Target, a transcriptional coactivator p15 (PC4) C-terminal domain-containing protein from unclassified Elusimicrobiota: MNSTLVDKVVKNKLEEIWVSALRNNLVDIRIYFYFPNQPEPKPTKKGIWISFKHIPKLIQAFEKLIANPEALVDVELKSDKKSQLRTYSAKYDNKNLVHIRQFYLKAGEFAPGRGIAFPLDVLPRMIEALKKAAPLDGKV

Starting binder, a nanobody (VHH): QVQLQESGGGLVQAGGSLRLSCAASGSIRNAKWVGWYRQAPGKQREFVAISSGDLILYAGSVKGRFTISRDNAKNTVYLQMNSLEPEDTAVYYCNVYLNGRLYWGQGTQVTVSA

Computed backbone of the complex, before any changes:
Amino acid sequence: MNSTLVDKVVKNKLEEIWVSALRNNLVDIRIYFYFPNQPEPKPTKKGIWISFKHIPKLIQAFEKLIANPEALVDVELKSDKKSQLRTYSAKYDNKNLVHIRQFYLKAGEFAPGRGIAFPLDVLPRMIEALKKAAPLDGKV
Amino acid sequence: QVQLQESGGGLVQAGGSLRLSCAASGSIRNAKWVGWYRQAPGKQREFVAISSGDLILYAGSVKGRFTISRDNAKNTVYLQMNSLEPEDTAVYYCNVYLNGRLYWGQGTQVTVSA
């Protein structure tokens, strides 16, 4: 599988978020986990593929959030009859989390599916990683 | 709980320089980020610069002209502003993200005359 690792973003002691440019104009954004006695982290199921064409709007949503970090943001990056790709902030246990998440139509309602979440303090590094990825559109 | 106090604002002619300081009432050594924001009359607040570990982000409009720095021993954040333009006129706010919370200063006015 042809891919280019763009950036690694520390999420916490045991997790990183890796941003990779894939063929077919996709960006992979995925949690990698450090297992004991392993020199390299392994990919997890917590991740999402996003078309490069939506990366500028994702960056804009993050820039809006960084400009007013206490506001709640919910931006629909893409939508069709059966699914929505959204980025949004939400509070959990008095902490602000930022999500990038696919939602799917289930029993008449959109329910959360695949995606990632990270604390607000990771946001500056995520913006940088996505800005490094954006110019790679069509170049992997 | 930390309190932030900006200083160094004022009136300056276009092309001039100012250095803003932001003094914190307690340690900022463990802050997840320190930053500067600004709000011009009639506009929404915008980010100017954020320093997070070894990463520094600048708004495109100030890149190459402004430099953020900090001195952890003095609990102070700085913004060096060079080649000032009238469009830089705004109230400038510092902030820190510390212990899961955002703290804001009261702001300092910067006015750039033609």
């Amino acid at each position: 599988m042809n891919s280019t690792l763009v950036d690694k973003v520390v999420k916490n002691k045991l997790e990183e978020i890796w941003v990779s440019a894939l063929r077919n104009n996709l960006v992979d954004i995925r949690i990698y986990f450090y297992f004991p006695n392993q020199p390299e982290p392994k990919p997890t199921k917590k991740g999402i593929w996003i078309s490069f064409k939506h990366i500028p709007k994702l960056i804009q949503a993050f820039e809006k959030l960084i400009a007013n970090p206490e506001a709640l943001v919910d931006v629909e990056l893409k939508s069709d009859k059966k699914s929505q790709l959204r980025t949004y902030s939400a509070k959990y246990d008095n902490k602000n989390l930022v999500h990038i998440r696919q939602f799917y139509l289930k029993a008449g309602e959109f329910a959360p599916g695949r995606g990632i979440a990270f604390p607000l303090d990771v946001l500056p590094r995520m913006i940088e990683a996505l800005k490094k990825a954006a110019p790679l559109d069509g170049k992997v | 709980q930390v309190q932030l106090q900006e200083s160094g604002g004022g009136l300056v002619q276009a092309g001039g320089s100012l250095r803003l300081s932001c003094a914190a009432s307690g340690s900022i050594r463990n802050a997840k980020w320190v930053g500067w924001y600004r709000q011009a009359p009639g506009k929404q607040r915008e980010f100017v610069a954020i320093s997070s570990g070894d990463l520094i982000l600048y708004a495109g409009s100030v890149k190459g002209r402004f430099t953020i720095s900090r001195d952890n021993a003095k609990n102070t954040v700085y913004l060096q502003m060079n080649s000032l333009e009238p469009e830089d006129t705004a109230v400038y706010y510092c902030n820190v993200y510390l212990n899961g919370r955002l703290y804001w200063g009261q702001g300092t006015q910067v006015t750039v005359s033609a």

The site spans two helical stretches of the target, L65 to A67 and L120 to E128, along with loop residues P69, E70, D93 and N94 and strand residues including V10 and N96. Numbering runs sequentially along each chain and follows no antibody scheme. All structures and outcomes here come from computation, and none has been tested experimentally.

At the start, the binder's CDR1 residues K32 and W33 lie against target D121, with W33 also reaching P69, L120 and P124. CDR2 covers the target from P124 to E128, while CDR3 meets P69, E70, L120 and D121. Framework residues Y37, F47 and W104 rest on target I66, A67 and P69. Each mutant is built on, and compared with, the best design so far, called the incumbent.

## Mutant 1: N99->S

The CDR3 replacement N99->S leaves predicted binding essentially unchanged. Neither asparagine nor serine holds a steady contact with the target, so exchanging these small polar side chains plausibly matters little. Binder I50 loses touch with target P124 at no evident cost. N99 stays.

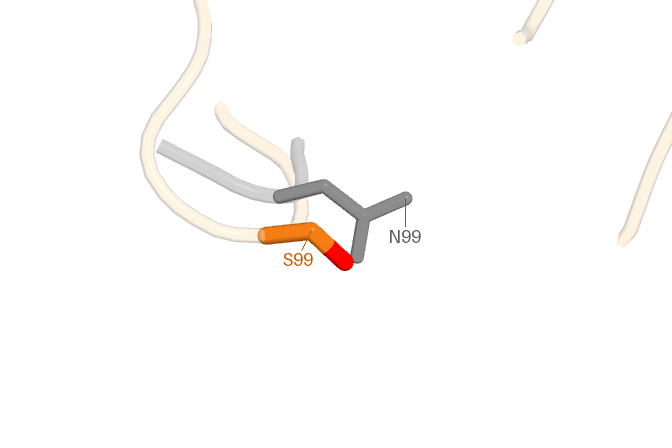
N99->S, with no target residue near enough to draw; close-ups show the old side chain in gray, the new one in orange and target residues in blue. Dashes in these pictures mark polar contacts in a single prediction; a bond that most other predictions lack is treated as absent in the text.

## Mutant 2: S52->D

S52->D, in CDR2, is computed to be strongly unfavorable. The serine takes part in a backbone hydrogen bond with target R125, whereas the mutant has no reliable pose. An acid near an arginine can look attractive, but binder D54 already forms a salt bridge with R125. A second carboxylate may repel the first or be hard to bury at the interface.

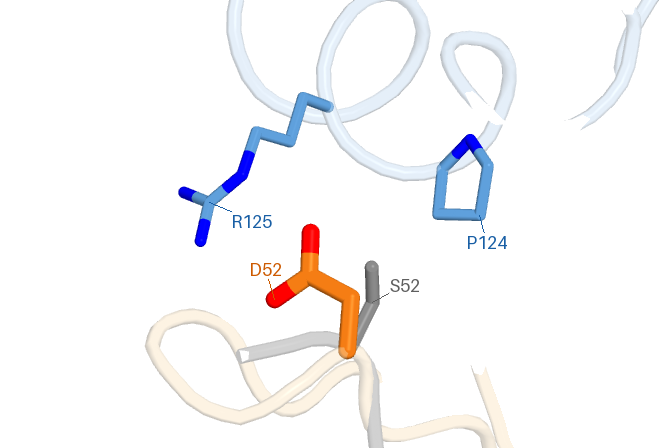
S52->D laid onto the incumbent's pose, with target P124 and R125.

## Mutant 3: S52->F and Y97->F

With S52->F in CDR2 and Y97->F in CDR3, the binder comes out about level in the prediction. F52 gives up the hydrogen bond to target R125 and instead lies across D121, V122, P124 and R125. F97 keeps the tyrosine's contacts with target L120 and D121 and adds N96.

Nearby, binder G100 gains a backbone-to-backbone hydrogen bond with target N96, but binder K32 leaves D121 and W33 leaves P69. Gains and losses may cancel, and neither replacement is kept.

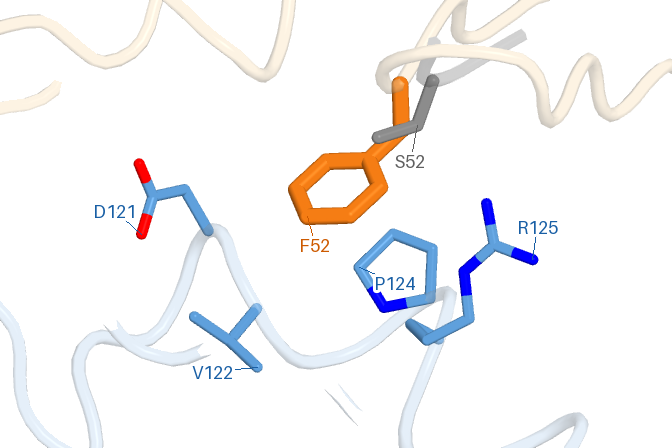
S52->F with target D121, V122, P124 and R125.

## Mutant 4: G53->R and D54->M

The CDR2 pair G53->R and D54->M is expected to give a much weaker binder. In the incumbent, G53 only grazes target R125 and D54 makes the salt bridge to it. The mutant cannot be placed with confidence. Removing the acid while adding a positive charge near R125 is a likely cause, and the turn may also need glycine's flexibility, but the two effects cannot be separated.

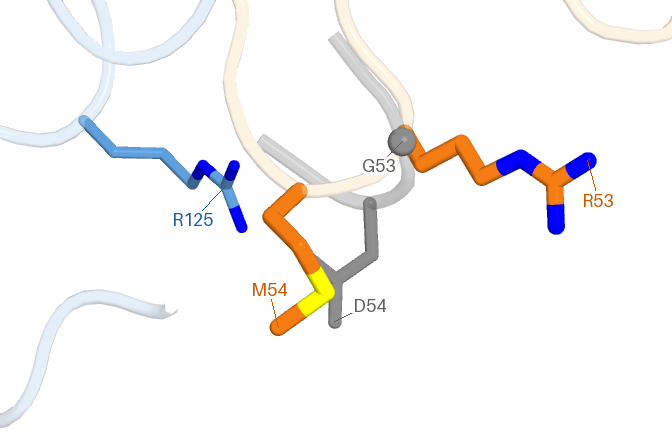
G53->R and D54->M with target R125.

## Mutant 5: L55->W

L55->W, also in CDR2, is predicted to diminish binding sharply. Leucine fits against target P124, R125 and E128, where a proline ring and the carbon stems of charged side chains offer nonpolar surface. With tryptophan, no dependable pose emerges, which suggests that the rigid indole is too large for this spot.

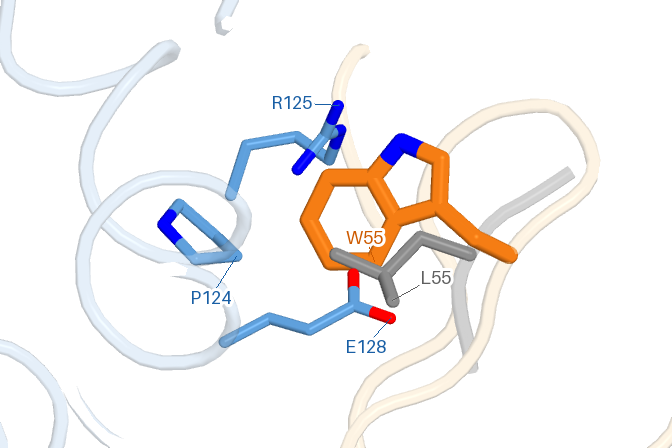
L55->W with target P124, R125 and E128.

## Mutant 6: L102->K

In CDR3, L102->K comes out far behind in the prediction. The leucine rests on target P69 and E70, while the lysine mutant has no well-defined pose. Although lysine could in principle pair with E70, nonpolar cover for P69 appears to matter more here than a complementary charge.

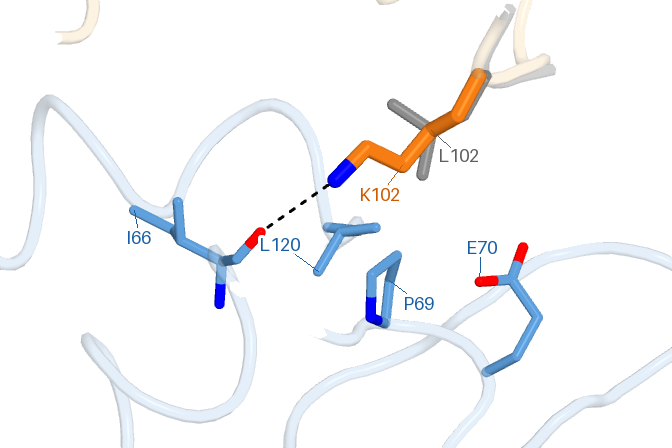
L102->K with target I66, P69, E70 and L120.

## Mutant 7: L57->I

The CDR2 replacement L57->I is computed to be roughly neutral. Leucine touches target P124, I127 and E128, whereas isoleucine, which branches closer to the backbone, reaches only P124. Binder W33 also loses target P69, and L102 loses E70. That these losses cost so little is not explained by the contacts. The incumbent stands.

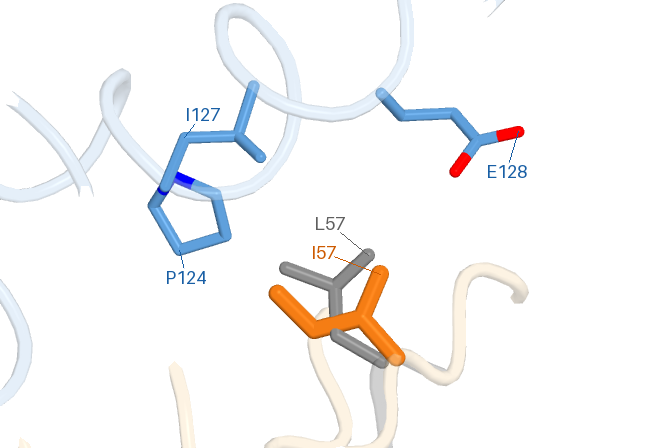
L57->I with target P124, I127 and E128.

## Mutant 8: S52->F

On its own, S52->F is expected to reduce affinity. The serine's hydrogen-bonded arrangement with target R125 gives way to an uncertain pose, perhaps because the ring crowds the target helix. Since the same replacement is neutral alongside Y97->F in mutant 3, the change at binder position 97 seems to compensate for it there.

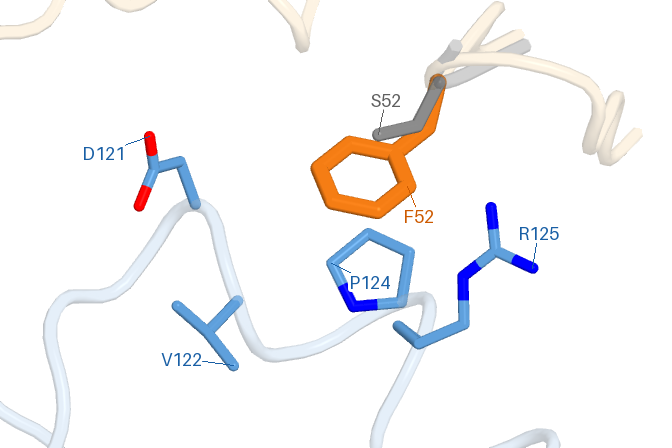
S52->F with target D121, V122, P124 and R125.

## Mutant 9: L57->F

L57->F is predicted to boost binding. Phenylalanine keeps the leucine's contacts with target P124 and I127 and drops the one with E128. A flat ring may cover this nonpolar pair better than leucine or isoleucine does. The surroundings adjust too: binder S52 picks up target P124 as I50 releases it, and binder Y37 shifts its packing from I66 to P69. This mutant becomes the incumbent.

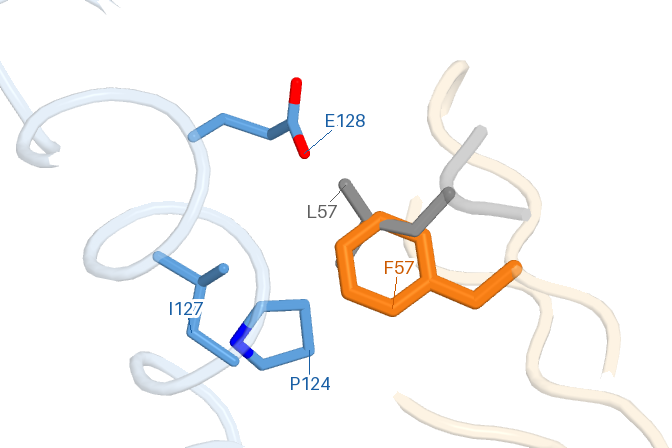
L57->F with target P124, I127 and E128.

## Mutant 10: Y97->N

Y97->N, in CDR3, is computed to be strongly favorable. In the incumbent, the tyrosine lies against target L120 and D121 and hydrogen bonds to the backbone of N96. Asparagine retains the packing but not that bond.

The gains appear at other residues. Binder G100 forms a backbone-to-backbone hydrogen bond with target N96, binder N99 makes a backbone hydrogen bond with D121, and the bond between binder S52 and target R125 is back. The smaller side chain probably lets CDR3 settle closer to the target. N97 is carried forward with F57.

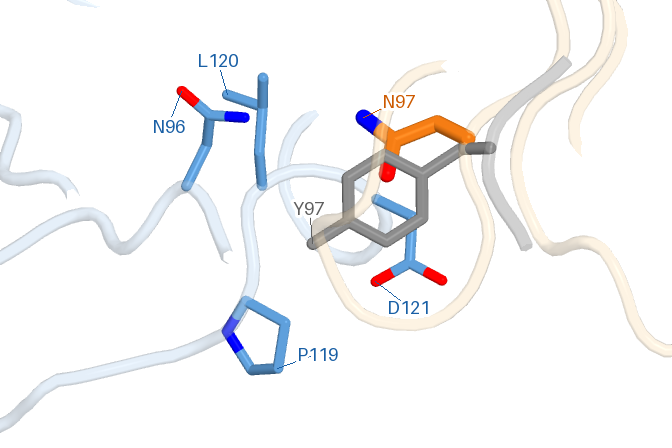
Y97->N with target N96, P119, L120 and D121.

## Mutant 11: F57->Y and L102->I

Together, F57->Y in CDR2 and L102->I in CDR3 are expected to enhance affinity. Where phenylalanine sits against target P124 and I127, tyrosine only brushes these and E128. Isoleucine keeps the leucine's contacts with target P69, E70 and L120 and extends to N96.

Binder W33 now reaches target L123, and G100 adds a backbone hydrogen bond with D121, while binder F47 loses A67 and R101 loses its bond to the D93 backbone. A snugger CDR3 is a reasonable interpretation, though neither replacement can be credited alone. Both enter the incumbent.

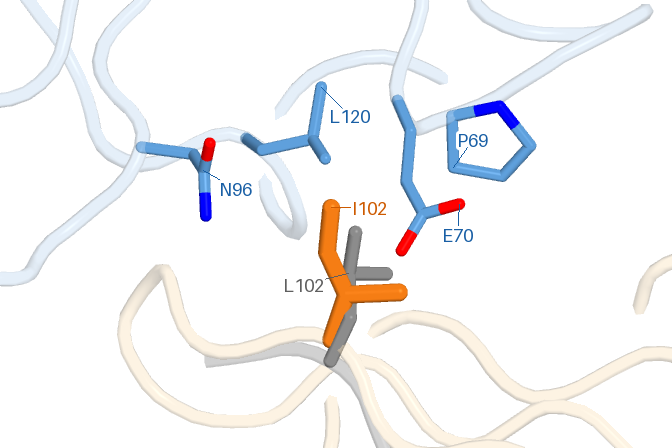
L102->I with target P69, E70, N96 and L120.

## Mutant 12: G100->D

The prediction puts the CDR3 replacement G100->D far behind. Glycine hydrogen bonds through its backbone to target N96 and D121, and with aspartate the complex has no trustworthy pose. Such a close approach may leave no room for a side chain, particularly one that brings negative charge toward D121.

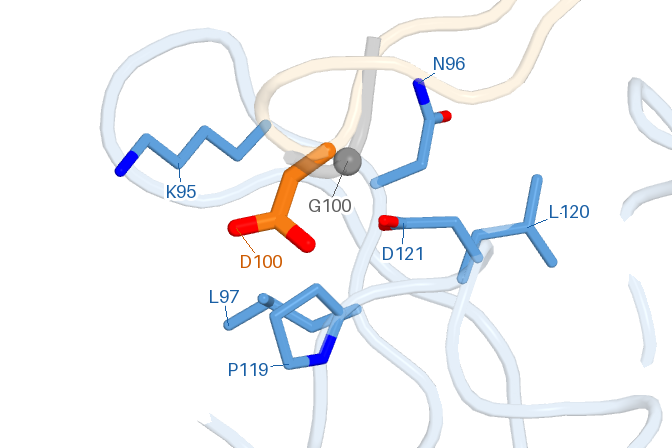
G100->D laid onto the incumbent's pose, with target K95, N96, L97, P119, L120 and D121.

## Mutant 13: S52->W

S52->W is expected to make a far weaker binder. Serine touches target P124 and shares a backbone hydrogen bond with R125. Tryptophan lies on both and bonds to the backbone of D121 instead. Binder Y57 gains contacts, including a hydrogen bond to the P124 backbone, but K32 loses target V10, W33 loses L123 and L55 loses P124. The indole appears to make its own contacts by displacing its neighbors, and S52 is retained.

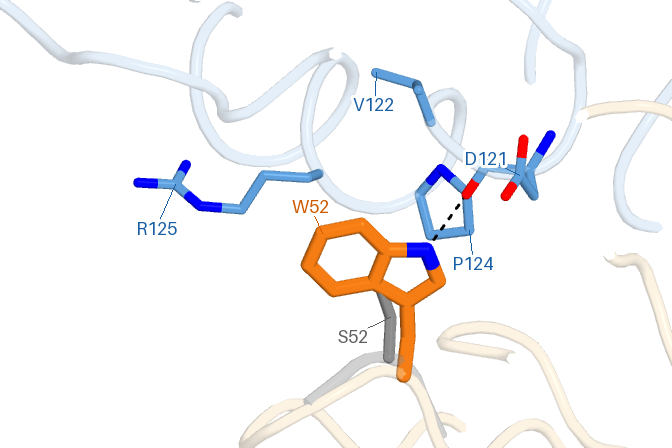
S52->W with target D121, V122, P124 and R125.

## Mutant 14: L55->G and I102->N

Combining L55->G in CDR2 with I102->N in CDR3 is computed to be highly unfavorable. L55 covers target P124, R125 and E128, and I102 covers P69, E70, N96 and L120. With one side chain removed and the other made polar, no convincing pose remains. Lost nonpolar packing is the likely reason, but either replacement could be responsible.

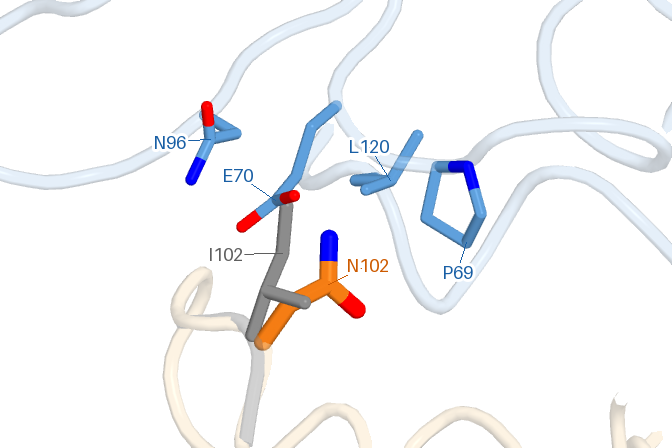
I102->N laid onto the incumbent's pose, with target P69, E70, N96 and L120.

## Mutant 15: L55->T and R101->N

L55->T in CDR2 plus R101->N in CDR3 is predicted to diminish binding greatly. Threonine still meets target P124 and R125 but falls short of E128. The arginine's faint contacts with target D93, N94 and N96 disappear with asparagine.

Binder W33 loses target I66 and L123, and K32 loses V10. New hydrogen bonds from binder S52 to the D121 backbone and from Y57 to target E63 evidently do not compensate. The binder may have shifted to a poorer fit, though the cause cannot be pinned on one replacement.

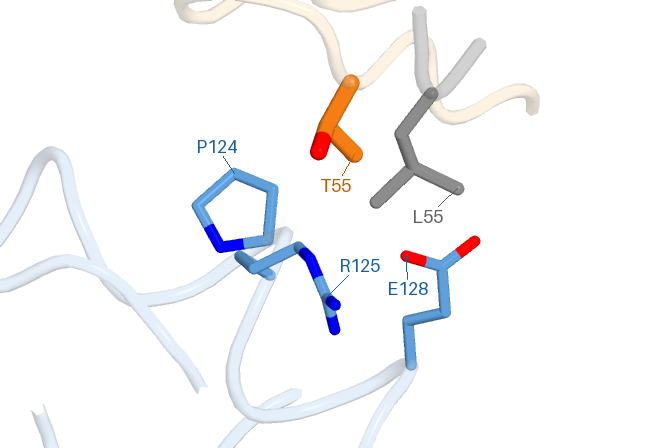
L55->T with target P124, R125 and E128.

## Mutant 16: N97->F

N97->F is expected to reduce affinity substantially. Asparagine touches just target D121, whereas phenylalanine spreads over P69, N96, L120 and D121. Yet binder N99 loses its backbone hydrogen bond with D121, W33 loses L123, and K32 trades its contact with V10 for a bond to the K11 backbone. As with the original tyrosine, a ring here seems to keep the neighboring residues from seating fully, however much it touches itself.

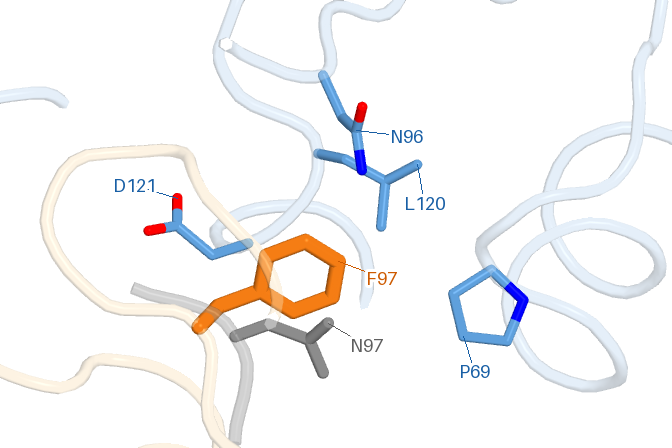
N97->F with target P69, N96, L120 and D121.

## The resulting design

The best design overall is mutant 11, which differs from the start by L57->Y, Y97->N and L102->I. It comes out far ahead of the starting binder in the prediction, with a confidently modelled interface.

Final sequence: QVQLQESGGGLVQAGGSLRLSCAASGSIRNAKWVGWYRQAPGKQREFVAISSGDLIYYAGSVKGRFTISRDNAKNTVYLQMNSLEPEDTAVYYCNVNLNGRIYWGQGTQVTVSA

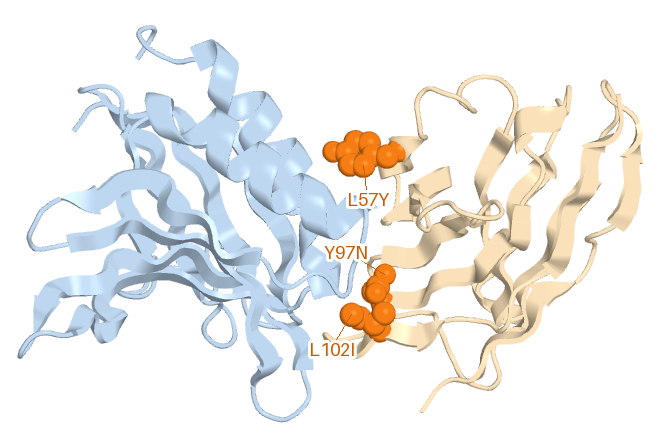
The whole final complex, with the target in pale blue, the binder in pale orange and the side chains that differ from the start as orange spheres.

## What the predictions favor

The modelled interface centers on binder W33, which spans target I66, P69, L120, D121, L123 and P124. Binder K32 meets V10 and D121, and Y37, F47, I50 and W104 cover I66 and P69, with Y37 hydrogen bonding to the I66 backbone. None of these positions is varied, so their importance is inferred from contacts alone.

In CDR2, facing target P124 to E128, the predictions favor a small serine at 52 and a medium-sized aliphatic leucine at 55. The G53 and D54 pair, with its salt bridge to target R125, is worth preserving. Position 57 favors an aromatic ring, with phenylalanine supported alone and tyrosine only together with I102.

In CDR3, they favor a compact asparagine at 97 and glycine at 100, an arrangement that allows backbone hydrogen bonds with target N96 and D121. Position 102 suits a branched nonpolar side chain over target P69 and L120.

The choices to avoid are large rings at binder positions 52, 55 and 97, aspartate at 52 or 100, and lysine at 102. Shrinking L55 is also suspect, although it is only tried in combinations. On this target, a nearby opposite charge or extra contacts from one bulky residue appear to count for less than letting the binder's loops sit close to the surface.